How does a small helical protein grip a surface where long, flexible, charged side chains mingle with aromatic rings and the exposed backbone of a strand? That is the problem posed by this site on RsmD, the 16S rRNA (guanine(966)-N(2))-methyltransferase of Lactobacillus acetotolerans.

Here is the target: MRIISGKYAKRNLYTLKSRKTRPTSDKVKESLFNSLGQFFNGGQVLDLYGGSGALGIEAVSRGCEHATIVDINYAAVEVIRKNVALTKENKRFSVYKMSSNTALNYFAKKALKFDLIFLDPPYAKQKIATDMKKMDELNLLNEKAIVVAETDDETELGAIPDFSLIKDHHLGKTIVRIYRKGN

And here is our starting minibinder, 64 residues long: MEKKIEEAILQDLREVHKQYKKAGKKDENLREMLKQEMEQLKQIYIDFGGDPEEIEKMYQEMMK

Co-folded model of the target and the binder:
């Protein structure tokens, strides 16, 4: 897997080899960022189920200001650290070994707010609608924040209060849904 | 602070420190990232109700 575009483009990322996590493919990542706008002018990123950190790192590569990358799995966090170090811009990243629940509560205590959020949990254990409601309740989202949710093709999320579904992409057995806070 | 939460934070700090010592001769960027994470763990300890003077004392002893 590699960074596709931006200031870190062409760098090869370390990958996590685990049957419980599935890395976002380069094709899925390319399609996603085409839909988001290929480049950004700032913004605070939250990658709540980091894996290798690929989504958060790609967003910063493409112009986001900072990415907070979270994973509960120690092996994933080790991979994220190595990949962030490859950027040579460590201060643009914060890496946490926490559950999603603990992380969101902690970020609320710190009064953090985010503009672009990636939710790519393990499919069998996804709580995307709950996470989105919690982030909204905890005031973790800037005005017009974008939430990107990745699921398998069997998952239905339904309407989520205070979020508008902007797009959904069916990419093989993966659905990527893009939401905006409010409207 | 709940004792289980304190123990988890301190265990994470010790594990990151082991990697920090191991990485320092081979990869300066990784070493800097690990140091950044150790500083963050000190702040987490404090934010969950830990004593700032205790964690600073432990951190300075660890980094000797």
């Amino acid at each position: 897997m590699r960074i596709i575009s931006g200031k870190y483009a062409k760098r090869n990322l370390y990958t996590l080899k685990s049957r419980k996590t599935r890395p976002t493919s380069d094709k899925v990542k390319e399609s996603l960022f085409n839909s988001l706008g290929q480049f950004f002018n700032g913004g605070q990123v939250l990658d709540l189920y980091g894996g290798s950190g690929a989504l958060g790192i790609e967003a910063v590569s493409r112009g986001c200001e900072h990415a907070t990358i979270v994973d509960i799995n120690y092996a994933a966090v080790e991979v994220i650290r190595k990949n962030v170090a490859l950027t040579k811009e460590n201060k643009r990243f914060s890496v946490y070994k926490m559950s999603s629940n603990t992380a969101l509560n902690y970020f609320a205590k710190k009064a953090l707010k985010f503009d672009l959020i990636f939710l790519d949990p393990p499919y069998a254990k996804q709580k995307i609608a709950t996470d989105m409601k919690k982030m909204d309740e905890l005031n973790l989202l800037n005005e017009k924040a974008i939430v990107v949710a990745e699921t398998d093709d069997e998952t239905e999320l339904g309407a989520i209060p205070d979020f508008s579904l902007i797009k959904d992409h069916h990419l093989g057995k993966t659905i990527v849904r893009i939401y905006r806070k409010g409207n | 602070m709940e004792k289980k939460i304190e123990e988890a934070i301190l265990q994470d700090l010790r594990e990151v420190h082991k990697q920090y010592k191991k990485a320092g001769k081979k990869d300066e960027n990784l070493r800097e990232m690990l140091k950044q994470e150790m500083e963050q763990l000190k702040q987490i300890y404090i934010d969950f109700g830990g004593d700032p003077e205790e964690i600073e004392k432990m951190y300075q002893e660890m980094m000797k």

The binder's second helix supplies most of the contacts, with help from the first. We compare each variant with the reference, the best design so far, which at first is the starting sequence. Every structure and every effect on binding is computed, not measured, and may be mistaken.

## Glu32Trp

We begin with Glu32Trp, which is expected to be a much weaker binder. The original glutamate, on the second helix, only grazes the target's Asn90, and with tryptophan there is no reliable model of the complex. So slight a contact does not explain so large a loss.

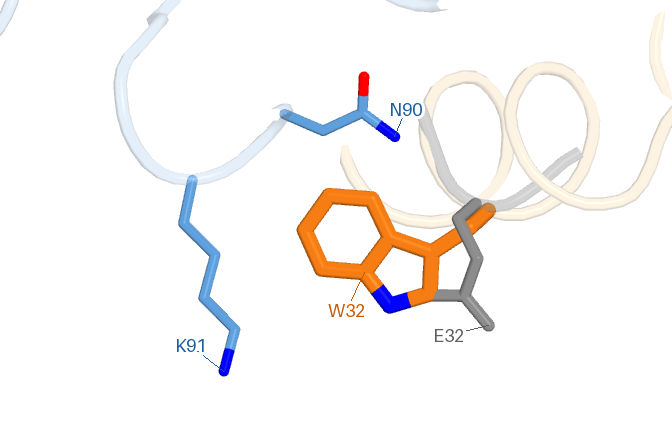
Glu32Trp near the target's Asn90 and Lys91, with the old side chain gray, the new one orange and target residues blue. The close-ups each come from a single predicted structure, whose polar contacts are dashed; only those that persist from model to model count as bonds in the text.

## Asp47Ala

Asp47Ala is also predicted to bind far more weakly. Late in the second helix, the aspartate rests against the target's Tyr106, hydrogen-bonds to it and forms a salt bridge with Lys110. Alanine can make neither polar interaction, which may be why the binder finds no dependable placement.

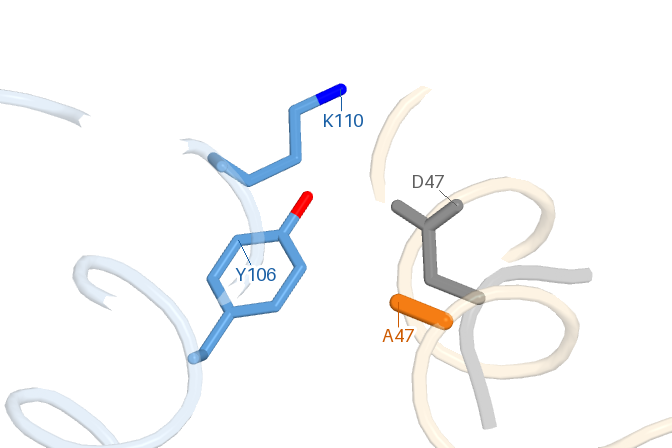
Asp47Ala beside the target's Tyr106 and Lys110.

## Leu30Met

With Leu30Met, we expect a weaker binder. On the second helix, leucine lies against the target's Arg81, Lys82 and Ala85. Methionine keeps the first two but loses Ala85, suggesting that a branched side chain fits better. The binder's Gln40 gains a hydrogen bond to the target's Tyr96, apparently without making up the difference.

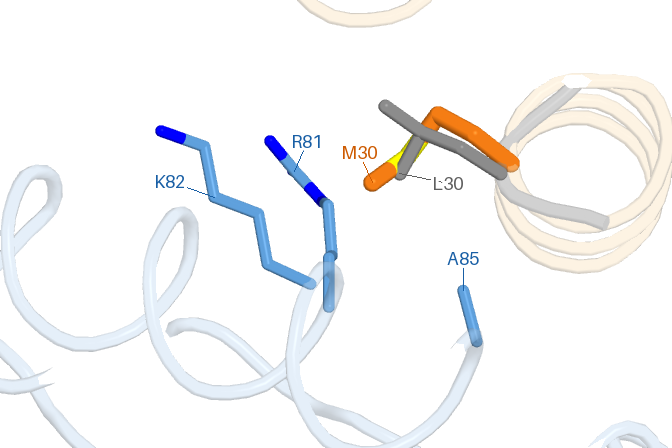
Leu30Met with the target's Arg81, Lys82 and Ala85.

## Asp47Glu

For Asp47Glu, the prediction is much weaker binding, with no trustworthy arrangement of the two proteins. The charge is preserved, but sits one carbon farther out. Taken with the alanine result, this suggests that engaging the target's Tyr106 and Lys110 takes a carboxylate at just the right distance.

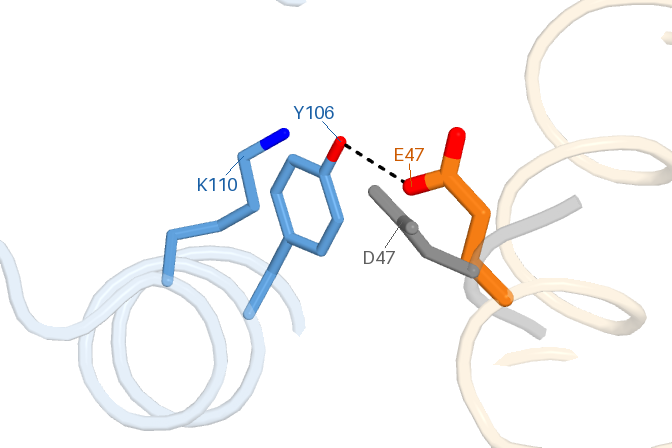
Asp47Glu next to the target's Tyr106 and Lys110.

## Gln40Lys

Next, Gln40Lys is expected to be a far weaker binder. Glutamine reaches from the second helix to hydrogen-bond with the target's Val95 backbone and lean on Tyr96. Lysine bonds to Ser94 instead. The binder's Gln36 also loses its bonds to the backbone of Asn90 and Phe93, and its Leu34 leaves Arg81. Much of the hold on the target's strand seems to come undone.

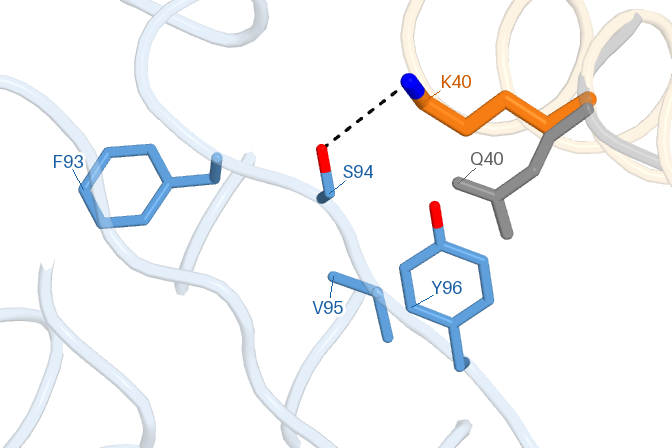
Gln40Lys along the target's Phe93, Ser94, Val95 and Tyr96.

## Asn29Gln

A much weaker binder is expected from Asn29Gln. Early in the second helix, asparagine nestles against the target's Ala85 and Lys88 and makes a hydrogen bond with Asn90 involving backbone. Glutamine leaves the binding mode uncertain, perhaps because the longer amide no longer fits this corner.

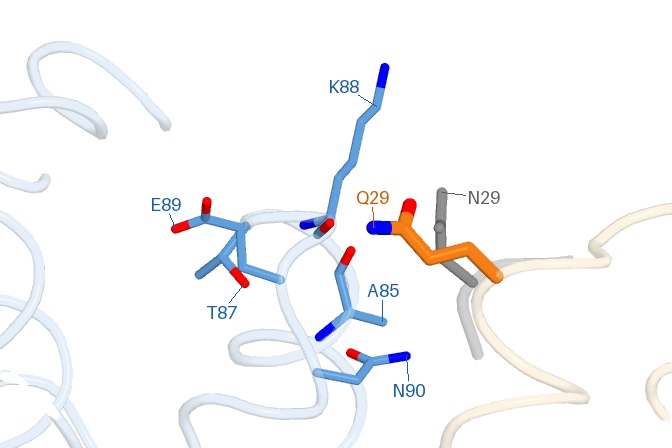
Asn29Gln laid onto the reference pose, near the target's Ala85, Lys88 and Asn90.

## Glu37Arg

Glu37Arg sharply lowers the predicted binding. The glutamate, midway along the second helix, lies against the target's Arg81 and forms a salt bridge with it. Arginine yields no convincing complex, plausibly because attraction has become repulsion.

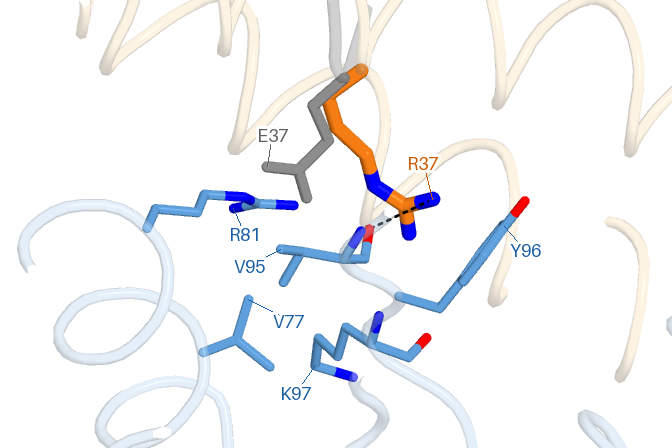
Glu37Arg among the target's Val77, Arg81, Val95 and Lys97.

## Met33Asn

We expect Met33Asn to be a much weaker binder as well. Methionine extends from the second helix into a patch formed by the target's Arg81, Val84, Asn90 and Val95. Short, polar asparagine is probably a poor partner for those valines, and the binder has no well-defined position.

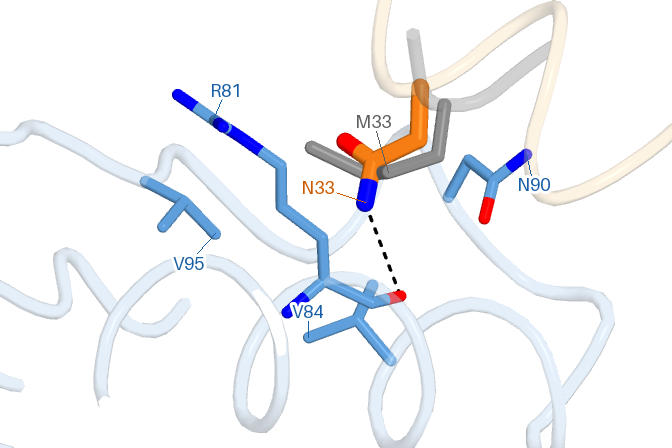
Met33Asn facing the target's Arg81, Val84, Asn90 and Val95.

## Gln19Arg

On the first helix, Gln19Arg is expected to give a far weaker binder. Glutamine hydrogen-bonds to the target's Tyr74 and Glu78, and touches the latter. Arginine forms a salt bridge with Glu78, but the whole binder shifts. Its Val16 gains contact with Tyr74 and its Gln40 bonds to Arg81, while its Asn29 loses Ala85 and Asn90 and its Leu30 loses Arg81. The new charge pair seems to cost more than it brings.

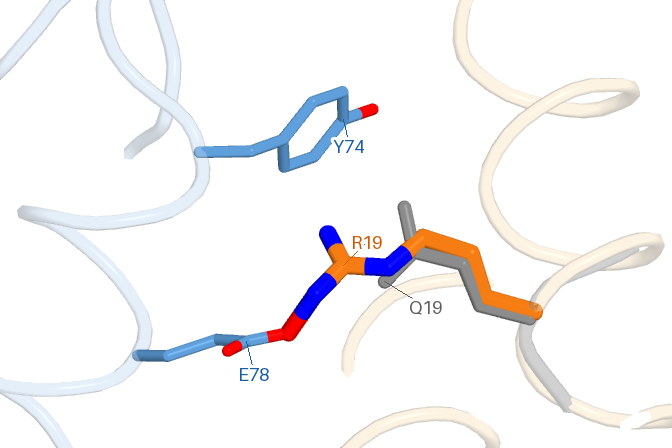
Gln19Arg by the target's Tyr74 and Glu78, with the old binder laid onto the new pose.

## Asn29Asp

Asn29Asp, too, is predicted to bind much more weakly, and cannot be placed reliably. Aspartate matches asparagine in size but adds a charge and lacks the amide's hydrogen-bond donor. Since glutamine also fares badly, the corner by the target's Ala85, Lys88 and Asn90 appears to need both short reach and a neutral amide.

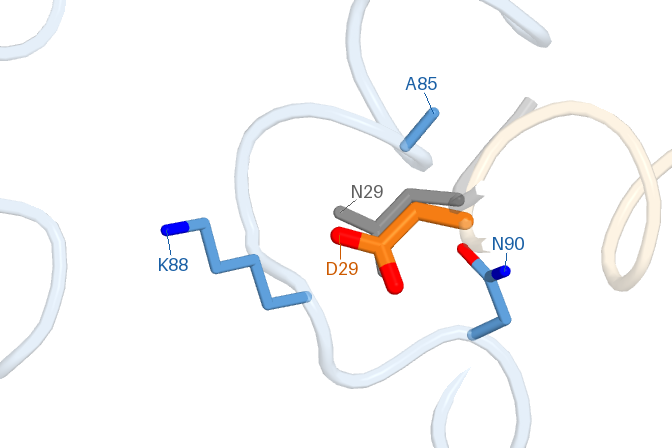
Asn29Asp laid onto the reference pose, beside the target's Ala85, Lys88 and Asn90.

## Met33Trp

From Met33Trp we expect a much weaker binder, with no credible bound structure. Tryptophan is hydrophobic, but its rigid rings may not fit where methionine threads between the target's Arg81, Val84, Asn90 and Val95. Together with asparagine, it points to a need for a slim, nonpolar side chain.

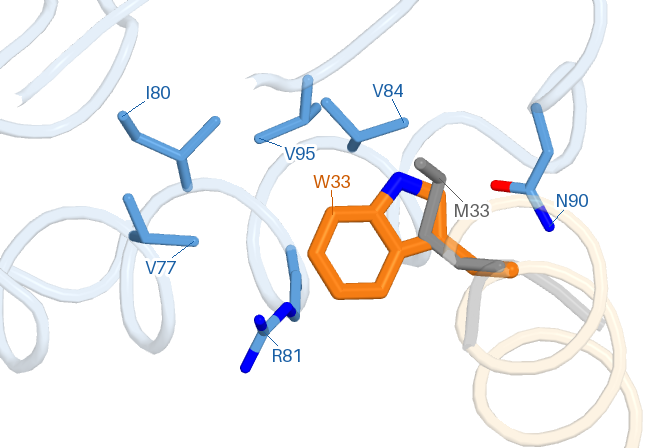
Met33Trp laid onto the reference pose, amid the target's Arg81, Val84, Asn90 and Val95.

## Leu34Ala

Leu34Ala is expected to be a stronger binder, and becomes the reference. Leucine presses on the target's Arg81 from the second helix, whereas alanine hardly reaches it. The binder's Gln40 adds a hydrogen bond to Tyr96, although that also appears with Leu30Met and cannot alone explain the gain. Perhaps less bulk lets Arg81 settle among its other partners.

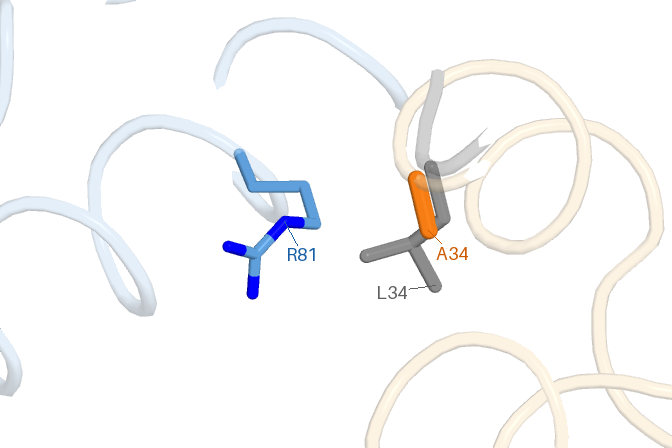
Leu34Ala beside the target's Arg81.

## Leu30Met with Ala34

Leu30Met, now on the reference carrying Ala34, is expected to be a much weaker binder. Leucine's contacts with the target's Arg81, Lys82 and Ala85 give way to an unresolved binding mode. Methionine loses in both backgrounds, strengthening the inference that leucine's shape matters.

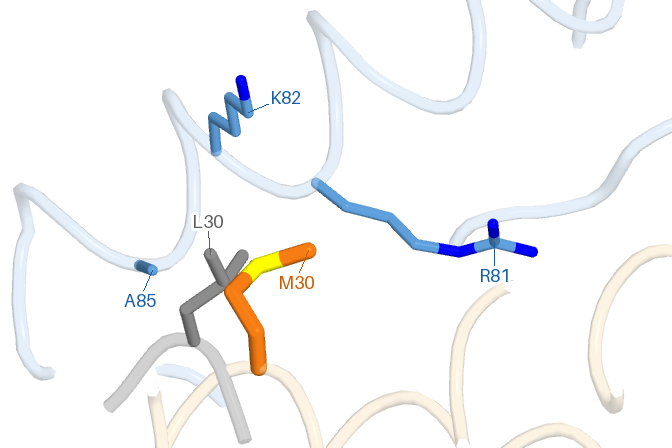
Leu30Met near the target's Arg81, Lys82 and Ala85.

## Glu37Lys

Predicted binding falls steeply with Glu37Lys. Like arginine, lysine replaces the salt bridge to the target's Arg81 with two facing positive charges, and no dependable complex emerges. Charge reversal is the likely common cause.

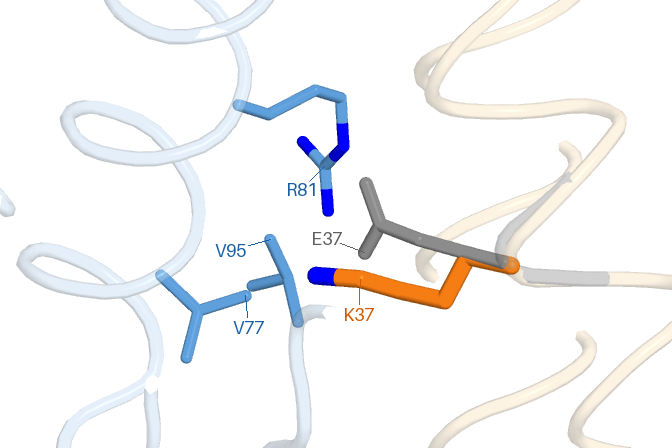
Glu37Lys laid onto the reference pose, near the target's Val77, Arg81 and Val95.

## Ala8Ser

With Ala8Ser we expect a stronger binder, so it joins Leu34Ala in the reference. Neither alanine nor serine at this first-helix position makes lasting contact with the target. The contacts leave this gain unexplained.

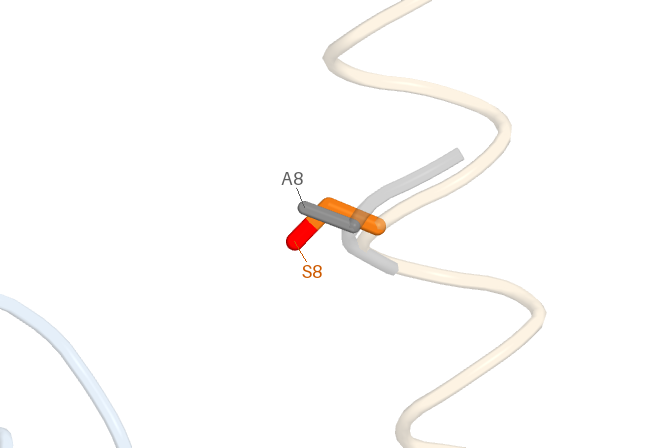
Ala8Ser, with no target residue close enough to be drawn.

## Val16Thr

Val16Thr is expected to be a far weaker binder. Valine, on the first helix, just brushes the target's Arg81, while threonine hydrogen-bonds to Lys97. That new bond does not account for the loss, though a hydroxyl might disturb nonpolar packing within the binder.

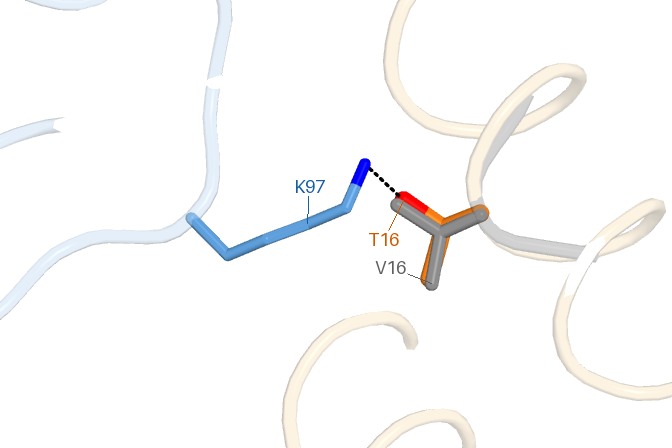
Val16Thr by the target's Lys97, with the old binder laid onto the new pose.

## Gln40Asn

For Gln40Asn, we expect a much weaker binder. Asparagine still touches the target's Tyr96 but loses glutamine's hydrogen bonds to that residue and to the Val95 backbone. A new bond from the binder's Gln19 to Arg81 does not appear to compensate. Lysine also loses the Val95 bond, so both the amide and its reach seem to count.

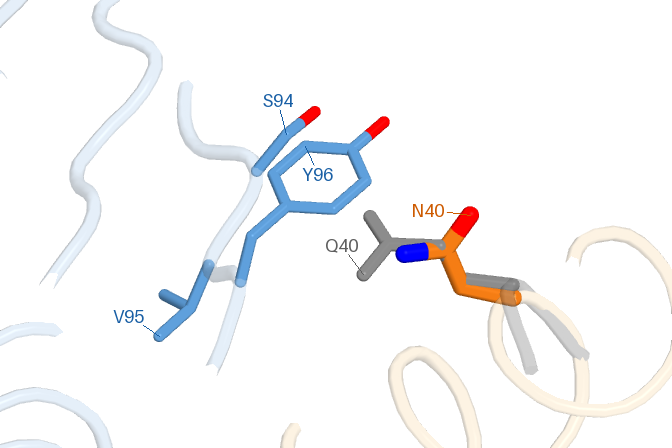
Gln40Asn with the target's Ser94, Val95 and Tyr96.

## What this target wants

The best design overall is Ala8Ser/Leu34Ala, expected to be a much stronger binder than the start, with a confidently modelled interface.

Its sequence is: MEKKIEESILQDLREVHKQYKKAGKKDENLREMAKQEMEQLKQIYIDFGGDPEEIEKMYQEMMK

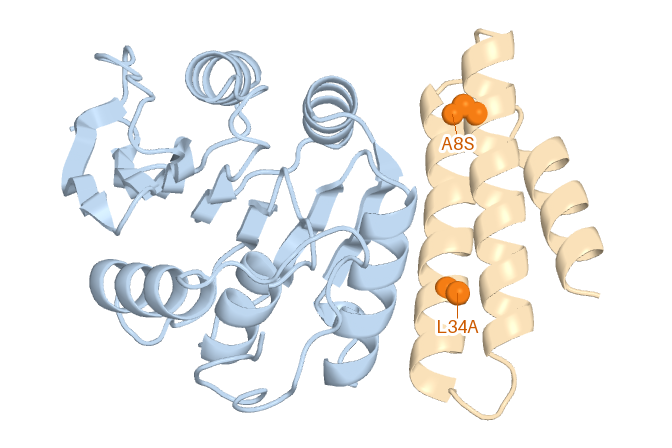
The final complex, with the target pale blue, the binder pale orange and the side chains that differ from the start as orange spheres.

The predictions favor a closely fitted second helix. They favor a short, neutral amide at binder position 29, branched leucine at 30 against the target's helix, and flexible methionine at 33 against its Val84 and Val95. Glutamate at 37 pairs with the target's Arg81, glutamine at 40 reaches Val95 and Tyr96, and aspartate at 47 engages Tyr106 and Lys110. Alanine is preferred to leucine at 34, and serine to alanine at 8, for less certain reasons.

Other binder residues contribute in the final model but remain untested. Gln36 bonds to target backbone, Ile44 and Phe48 pack around the target's Tyr106, Asp12 pairs with Lys97, and Glu15 rests on Tyr74.

The predictions disfavor positive charge at binder positions 19, 37 and 40, tryptophan at 32 or 33, and threonine at 16. They also warn against seemingly gentle swaps at 29, 30, 40 and 47, where reach and shape appear to matter as much as chemical type.